The target is a DUF551 domain-containing protein: MKLTNEQIKAKYPETAQRLIGERRVLRRLLNAIRGSGYTFRINNGEDFECDFTQDVVTGMDACMATDEDHVVVYRARPDDGTYERIGKFWLVYGNSPEEVIADYSALQSLESMFSRWFDEATEGE

The starting design is a 91-residue minibinder: MLTATLEYGRRLDLELVKRKLEEIQNDVRVDGNTATFTRRFPKRAPVVVEFTNEGSSVRVTLRGTSEVTREDLERNRRFAERQVRAALAAQ

Modelled complex:
Amino acid sequence: MKLTNEQIKAKYPETAQRLIGERRVLRRLLNAIRGSGYTFRINNGEDFECDFTQDVVTGMDACMATDEDHVVVYRARPDDGTYERIGKFWLVYGNSPEEVIADYSALQSLESMFSRWFDEATEGE
Amino acid sequence: MLTATLEYGRRLDLELVKRKLEEIQNDVRVDGNTATFTRRFPKRAPVVVEFTNEGSSVRVTLRGTSEVTREDLERNRRFAERQVRAALAAQ
Repeated sequence: MKLTNEQIKAKYPETAQRLIGERRVLRRLLNAIRGSGYTFRINNGEDFECDFTQDVVTGMDACMATDEDHVVVYRARPDDGTYERIGKFWLVYGNSPEEVIADYSALQSLESMFSRWFDEATEGE
Repeated sequence: MLTATLEYGRRLDLELVKRKLEEIQNDVRVDGNTATFTRRFPKRAPVVVEFTNEGSSVRVTLRGTSEVTREDLERNRRFAERQVRAALAAQ
């Protein structure tokens, strides 16, 4: 979604508070992934809406075109820089900010890190 | 048991759908004219999605227990529609 909070309030006045809160959780999640040095792609159930990126703006723009998204998370292999999938988040919109992250999965050794990202993204929601 | 059924006037390339779904969905099984997978989330009842080729068309069936909410059934129906439309466009 390529809208600012001001544009959301103008275009969707009845749902603006929920949409802004959902975007806040999403932004926190993507920042946590990027801040830990990992890469993501966004898939809306049809195809990938953005290529491999650490750019939070790119990720935010690729999300929320439909009622659910998948944030697929990767790390670069040290040998050749290709990407290894390390986990994903299932996102569901349209309920409340604290319900945006519906589930996640990760490689067993990284489960506590994904749990921390979940907690950071939903803190205060 | 809750169900929803949709039909599209073209056959679906089920192996293409399986390859695309495996990027984000586990346990996609293709058996003859049918592709099947289960949408599972914590705190939500699972929904079974099935794509069945019949003649020149594909039927989409979503099934769940009475614990499936109407909103979750509709969300999973929209997900399945996106998969069908994407696969048909790519064929």

The site spans target strands and loops, where hydrophobic F48, W90 and V92 lie among acidic residues. The binder meets it with two helices, a strand and the loop that follows that strand. All structures and binding effects here are computed rather than measured. Each step mutates the parent sequence, the best design so far.

## Step 1: E22Q, E23D, I24V

Set against the starting design, this variant is predicted to be a far weaker binder. In the parent's first helix, E23 rests on target F48, I24 lies against target N43 and H70, and E22 grazes target R85. Shortening two packing residues may loosen this patch, but the variant has no reliable pose to confirm it.

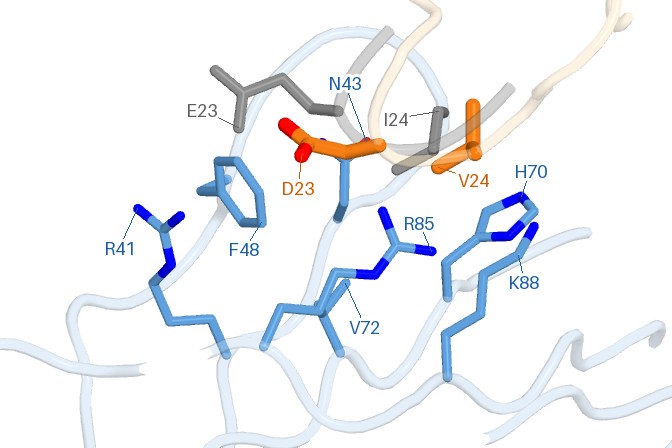
I24V and E23D near target N43, F48 and H70, with old side chains gray, new ones orange and target residues blue. In every panel, a dashed line is a polar contact in that particular model; the text goes by what most predictions agree on, which may be fewer bonds.

## Step 2: Q25L, F41V

In the prediction, this variant seems to bind far less strongly than the parent. Binder Q25 only brushes target K88, whereas loop residue F41 lies against target W90. Losing that aromatic pairing is a plausible cause, though the mutations are not separated.

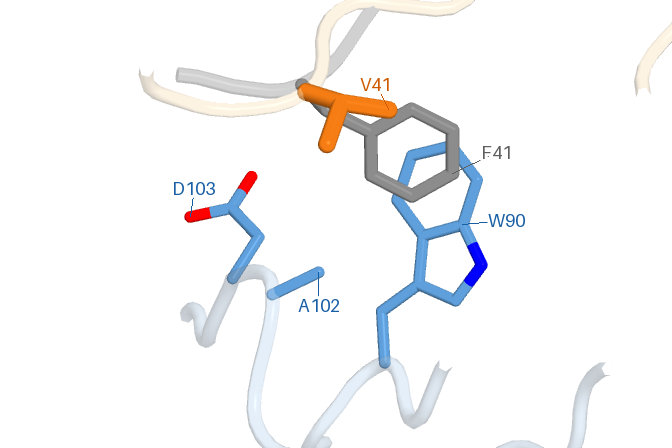
F41V near target W90, A102 and D103.

## Step 3: E22D, F41V, R75N

The binder with these mutations is expected to bind far less avidly than the parent. Besides shortening peripheral E22 and again removing the F41 ring, it gives up R75, which pairs with target E68 and contacts target V92. Asparagine has neither arginine's charge nor its reach.

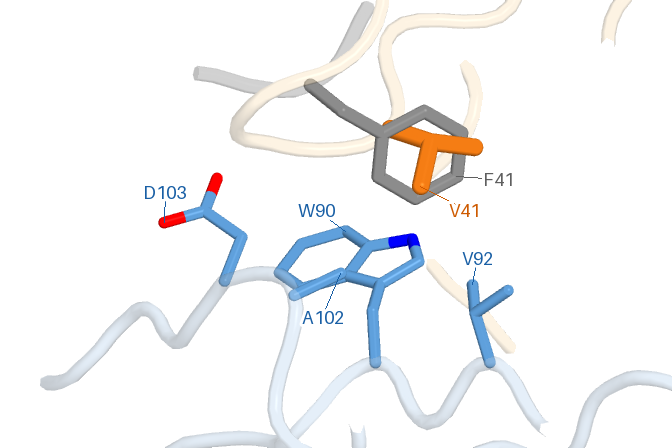
F41V overlaid on the parent pose, near target W90 and V92.

## Step 4: R44Q, R78L, F79M

This variant is a much weaker predicted binder than the parent. Binder R44 makes only glancing contacts, but on the second helix R78 forms a salt bridge with target D67 and F79 covers target G45. Leucine cannot keep the bridge, and methionine may cover glycine less well than a flat ring.

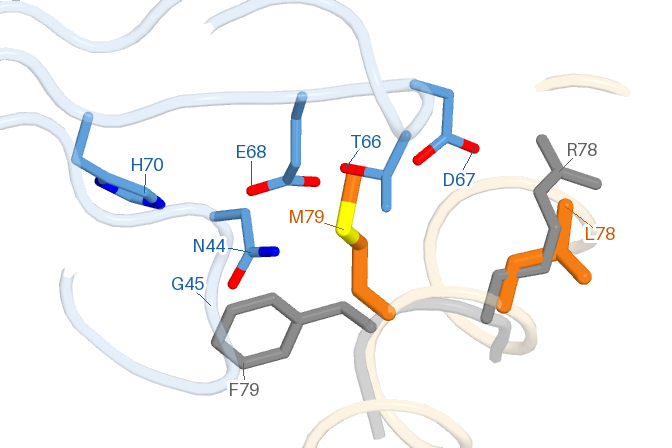
F79M and R78L overlaid on the parent pose, near target G45 and D67.

## Step 5: R75E, R82E

As modelled, this variant binds far less strongly than the parent. Binder R75 and R82 pair with target E68 and D67, respectively. Reversing both charges probably turns attraction into repulsion.

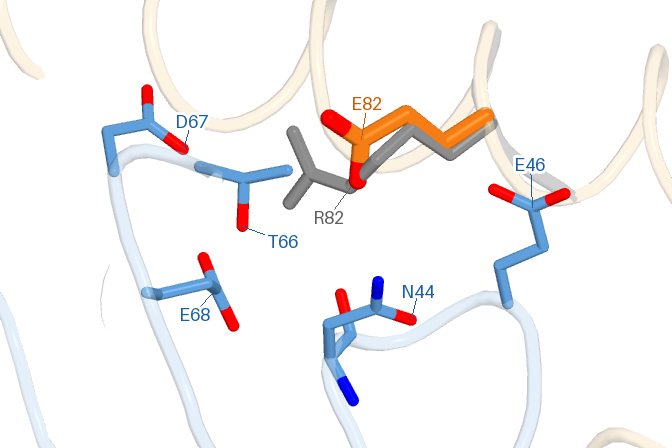
R82E overlaid on the parent pose, near target N44, T66 and D67.

## Step 6: I24F, F37Y, Q83V

These mutations are expected to make binding much less avid. Binder F37 has no steady target contact, while Q83 donates a hydrogen bond to the backbone of target G45, which valine's side chain cannot do. Phenylalanine at binder position 24 may also crowd target N43 and H70.

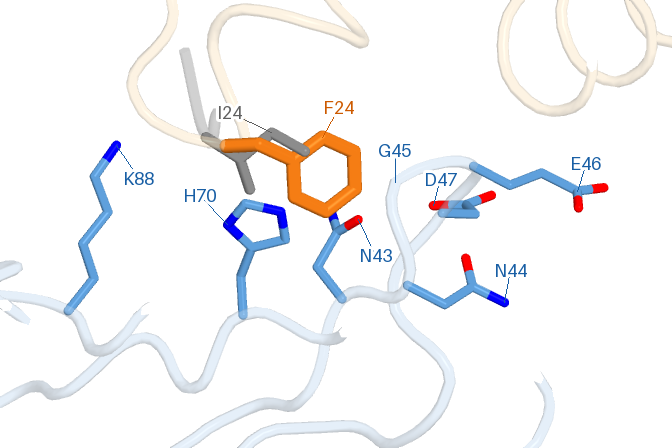
I24F overlaid on the parent pose, near target N43, H70 and K88.

## Step 7: E22K, E23S, R39S

Compared with the parent, this variant is computed to be a far weaker binder. Serine is probably too small to replace binder E23 against target F48, and it cannot preserve the salt bridge from strand residue R39 to target E68. The share due to the charge reversal at binder position 22 is unknown.

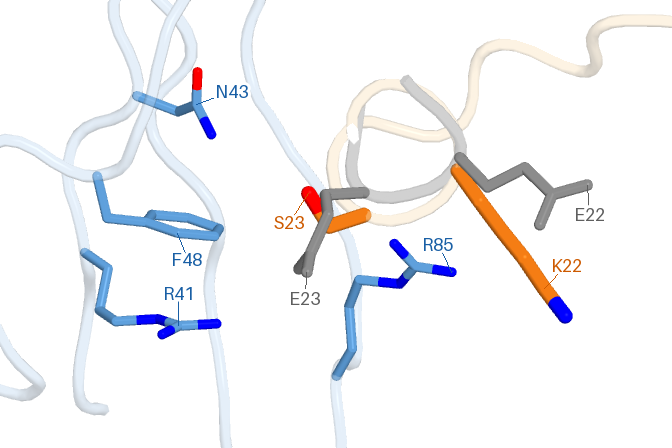
E23S and E22K overlaid on the parent pose, near target F48 and R85.

## Step 8: P42N, Q83S

In the prediction, this variant seems to bind far more strongly than the starting design, and it becomes the parent sequence. Binder N42 keeps proline's packing against target D103 and adds a backbone hydrogen bond to it. Proline lacks an amide hydrogen, so replacing it plausibly supplies a missing donor. Binder S83 retains the bond to target G45, and R82 gains packing against target N44. Neither mutation is tested alone.

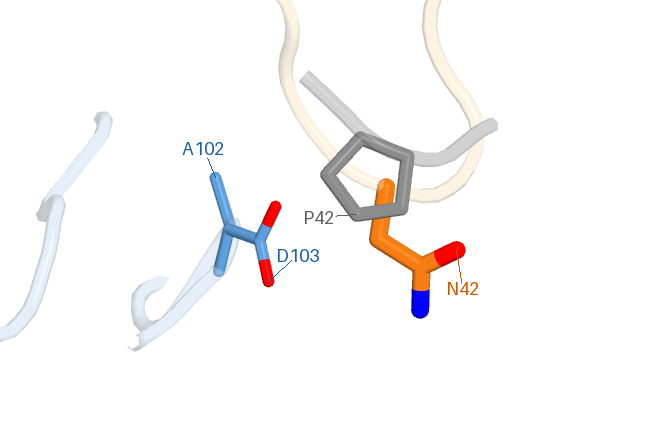
P42N near target A102 and D103.

## Step 9: N42D, R78L

The binder with this pair is expected to bind far less avidly than the new parent. Aspartate puts a negative charge where N42 meets target D103, and leucine removes the salt bridge to target D67. Both seem poorly matched to an acidic surface.

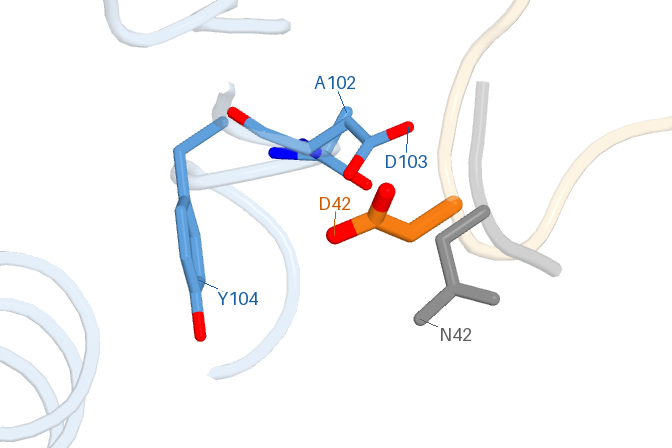
N42D overlaid on the parent pose, near target A102 and D103.

## Step 10: E23S, I24L

This variant is a far weaker predicted binder than the parent, in which E23 both touches target F48 and pairs with target R41. Serine gives up charge and bulk. Leucine branches differently from isoleucine and may fit target N43 and H70 less well.

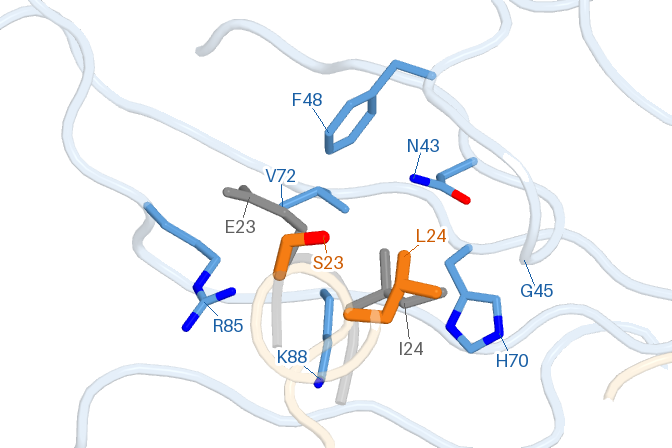
I24L and E23S overlaid on the parent pose, near target N43, F48 and H70.

## Step 11: Q25N, R40W, S83Y

As modelled, this variant binds much less strongly than the parent. Binder Q25 and R40 only skim target K88 and D103, respectively, while S83 bonds to target G45. The variant cannot be placed reliably, and these modest contacts do not explain so large a loss.

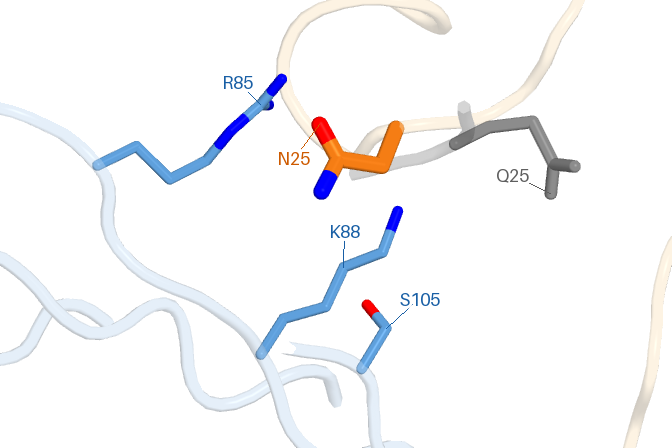
Q25N overlaid on the parent pose, near target R85, K88 and S105.

## Step 12: K20R, R44Y, S83F

The binder with these mutations is expected to bind more avidly than the parent, and all three are carried forward. Where binder R44 hardly met the surface, Y44 lies against target V92 and A102 and hydrogen-bonds to target N95, a mixed patch suited to a ring with a hydroxyl. Binder K43 also gains contact with target A102.

Elsewhere, contacts are lost. Binder R20 keeps a bond to the backbone of target E46 but not the bridge to D47, F83 loses the bond to target G45, and R82 loses its packing against target N44. Tyrosine is thus the likeliest source of the gain, though it is not isolated.

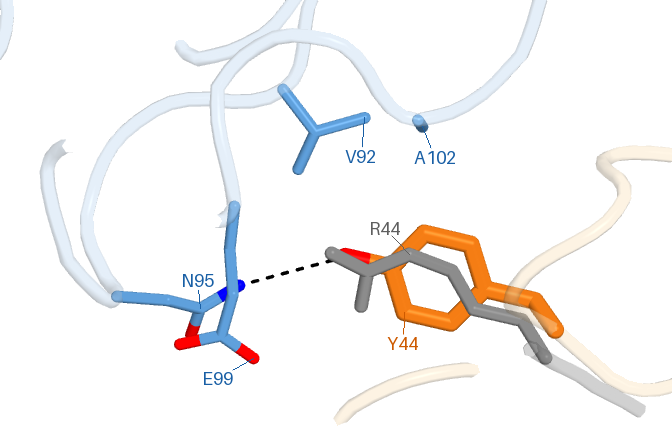
R44Y near target V92, N95 and A102.

## Step 13: I24V, K43R

Set against the new parent, this variant is predicted to be a weaker binder. Binder V24 keeps isoleucine's contacts and adds a backbone hydrogen bond with target W90. Binder K43 bonds to the backbones of target E98 and I101 and touches A102, whereas R43 merely rests on target E99. That loss may matter, as may valine's smaller volume.

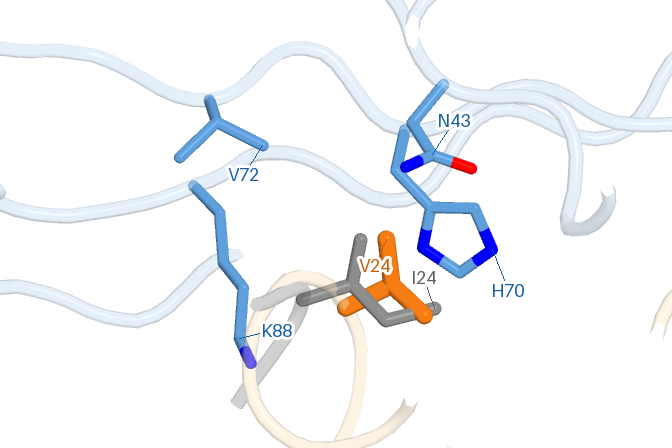
I24V near target N43, H70 and K88.

## Step 14: E23D, K43R

This variant seems, by computation, to bind about as strongly as the parent, which is retained. Binder D23 stays against target F48 and trades a backbone hydrogen bond for salt bridges with target R41 and R85. Here binder R43 keeps lysine's contacts and adds a backbone bond to target A102. Arginine can apparently fit, which casts suspicion on I24V in step 13, unless D23 is compensating.

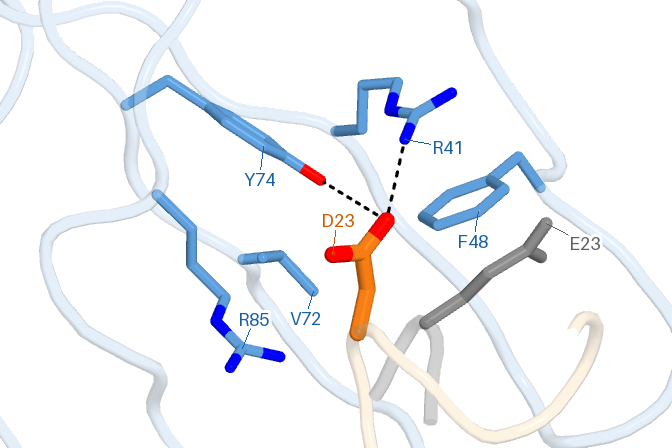
E23D near target R41, F48 and R85.

## Step 15: Q25Y, F41V, N42L

This variant is expected to bind far less avidly than the parent. Binder position 25 leaves target R85 and K88 for W90. Binder V41 still touches target W90 and gains A102, but loses the ring's contacts with E68 and V92. Binder L42 preserves both interactions with target D103, pointing to the other two mutations, although contacts also shift along both binder helices.

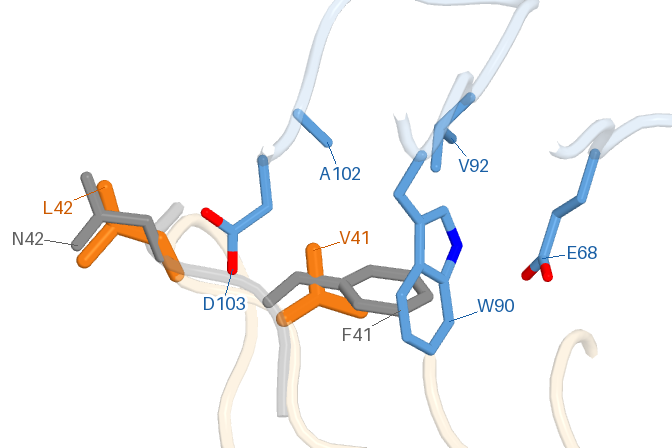
F41V and N42L near target E68, W90, V92 and D103.

## Step 16: R20Y, N42P, Y44R

This variant is a much weaker predicted binder than the parent. It restores the starting loop, presumably forfeiting the backbone bond to target D103 and tyrosine's hold on target V92, N95 and A102. Binder Y20 may also fail to replace arginine's bond to target E46.

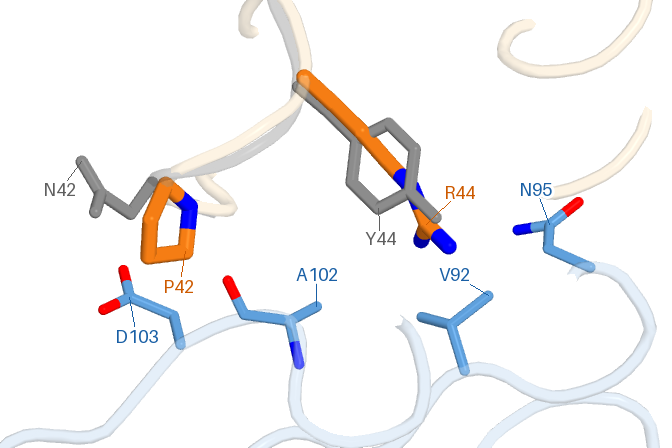
Y44R and N42P overlaid on the parent pose, near target V92, N95 and D103.

## Step 17: E23Y, I24Y, R82I

As modelled, this variant binds far less strongly than the parent, and in a different pose. The tyrosines leave target F48, N43 and H70 for a surface around target L19 and M64. Binder position 82 exchanges its salt bridge with target D67 for packing against target W90, V92 and A102. These new contacts probably reflect loss of the original fit.

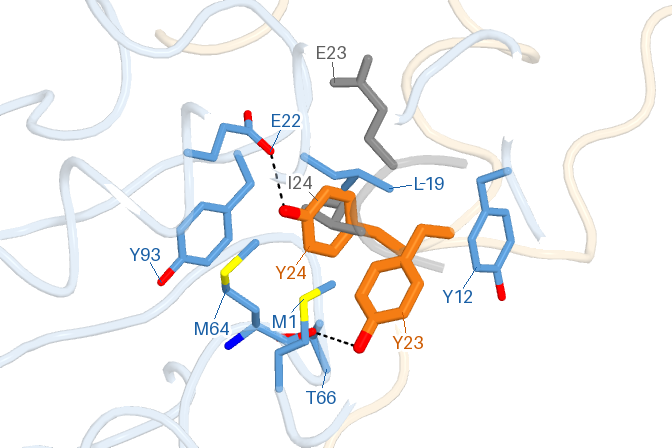
I24Y and E23Y near target Y12, L19 and M64, with the old binder overlaid on the new pose.

## Step 18: I24L, R78P, R82I

The binder with these mutations is expected to bind much less avidly than the parent. Both arginines that pair with target D67 disappear, and proline may distort the second helix. Leucine may again disturb packing against target N43 and H70.

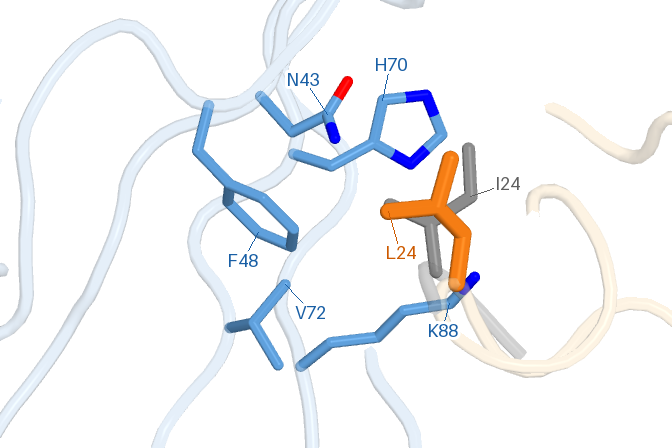
I24L overlaid on the parent pose, near target N43, H70 and K88.

## Step 19: R40F, A86V

Compared with the parent, this variant is predicted to be a far weaker binder. Binder position 40 loses only a faint contact with target W90 and still grazes D103, while V86 rests on target E46 as alanine does. The contacts do not account for the drop.

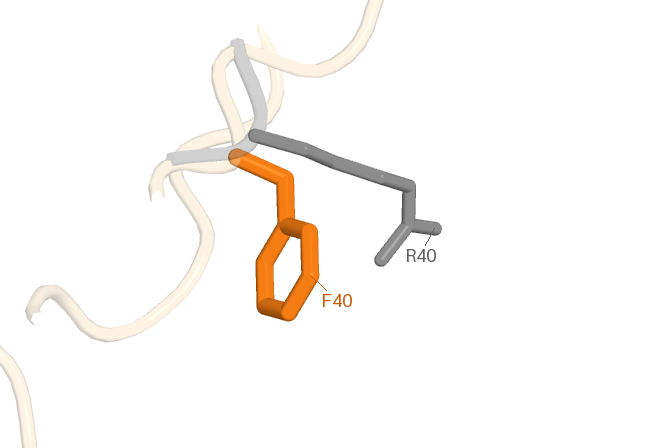
R40F, with no target residue close enough to be drawn.

## The resulting design

The best design is the variant from step 12: MLTATLEYGRRLDLELVKRRLEEIQNDVRVDGNTATFTRRFNKYAPVVVEFTNEGSSVRVTLRGTSEVTREDLERNRRFAERFVRAALAAQ

It carries K20R, P42N, R44Y and Q83F. Its interface is confidently modelled, and it is predicted to bind far more strongly than the starting design.

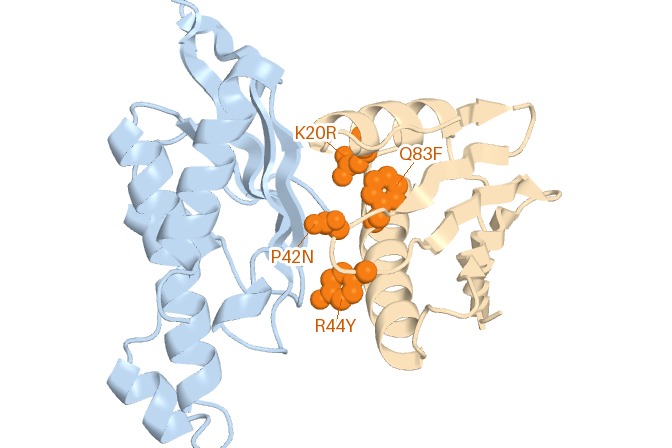
The final complex, with the target pale blue, the binder pale orange and side chains that differ from the start as orange spheres.

## What this target wants

The predictions favor arginines facing the target's acidic pair: binder R39 and R75 for target E68, and binder R78 and R82 for target D67. On the first helix, they favor isoleucine at position 24, against target N43 and H70, and an acidic residue at 23, beside target F48.

In the binder loop, they favor phenylalanine at 41 against target W90, a neutral residue with a free backbone amide, such as asparagine, at 42 beside target D103, a long basic side chain at 43, and tyrosine at 44 against target V92, N95 and A102.

They disfavor removing or reversing the interface arginines, shrinking binder F41, reshaping I24, and placing proline or aspartate at 42. Because every variant combines mutations, each of these preferences remains an inference.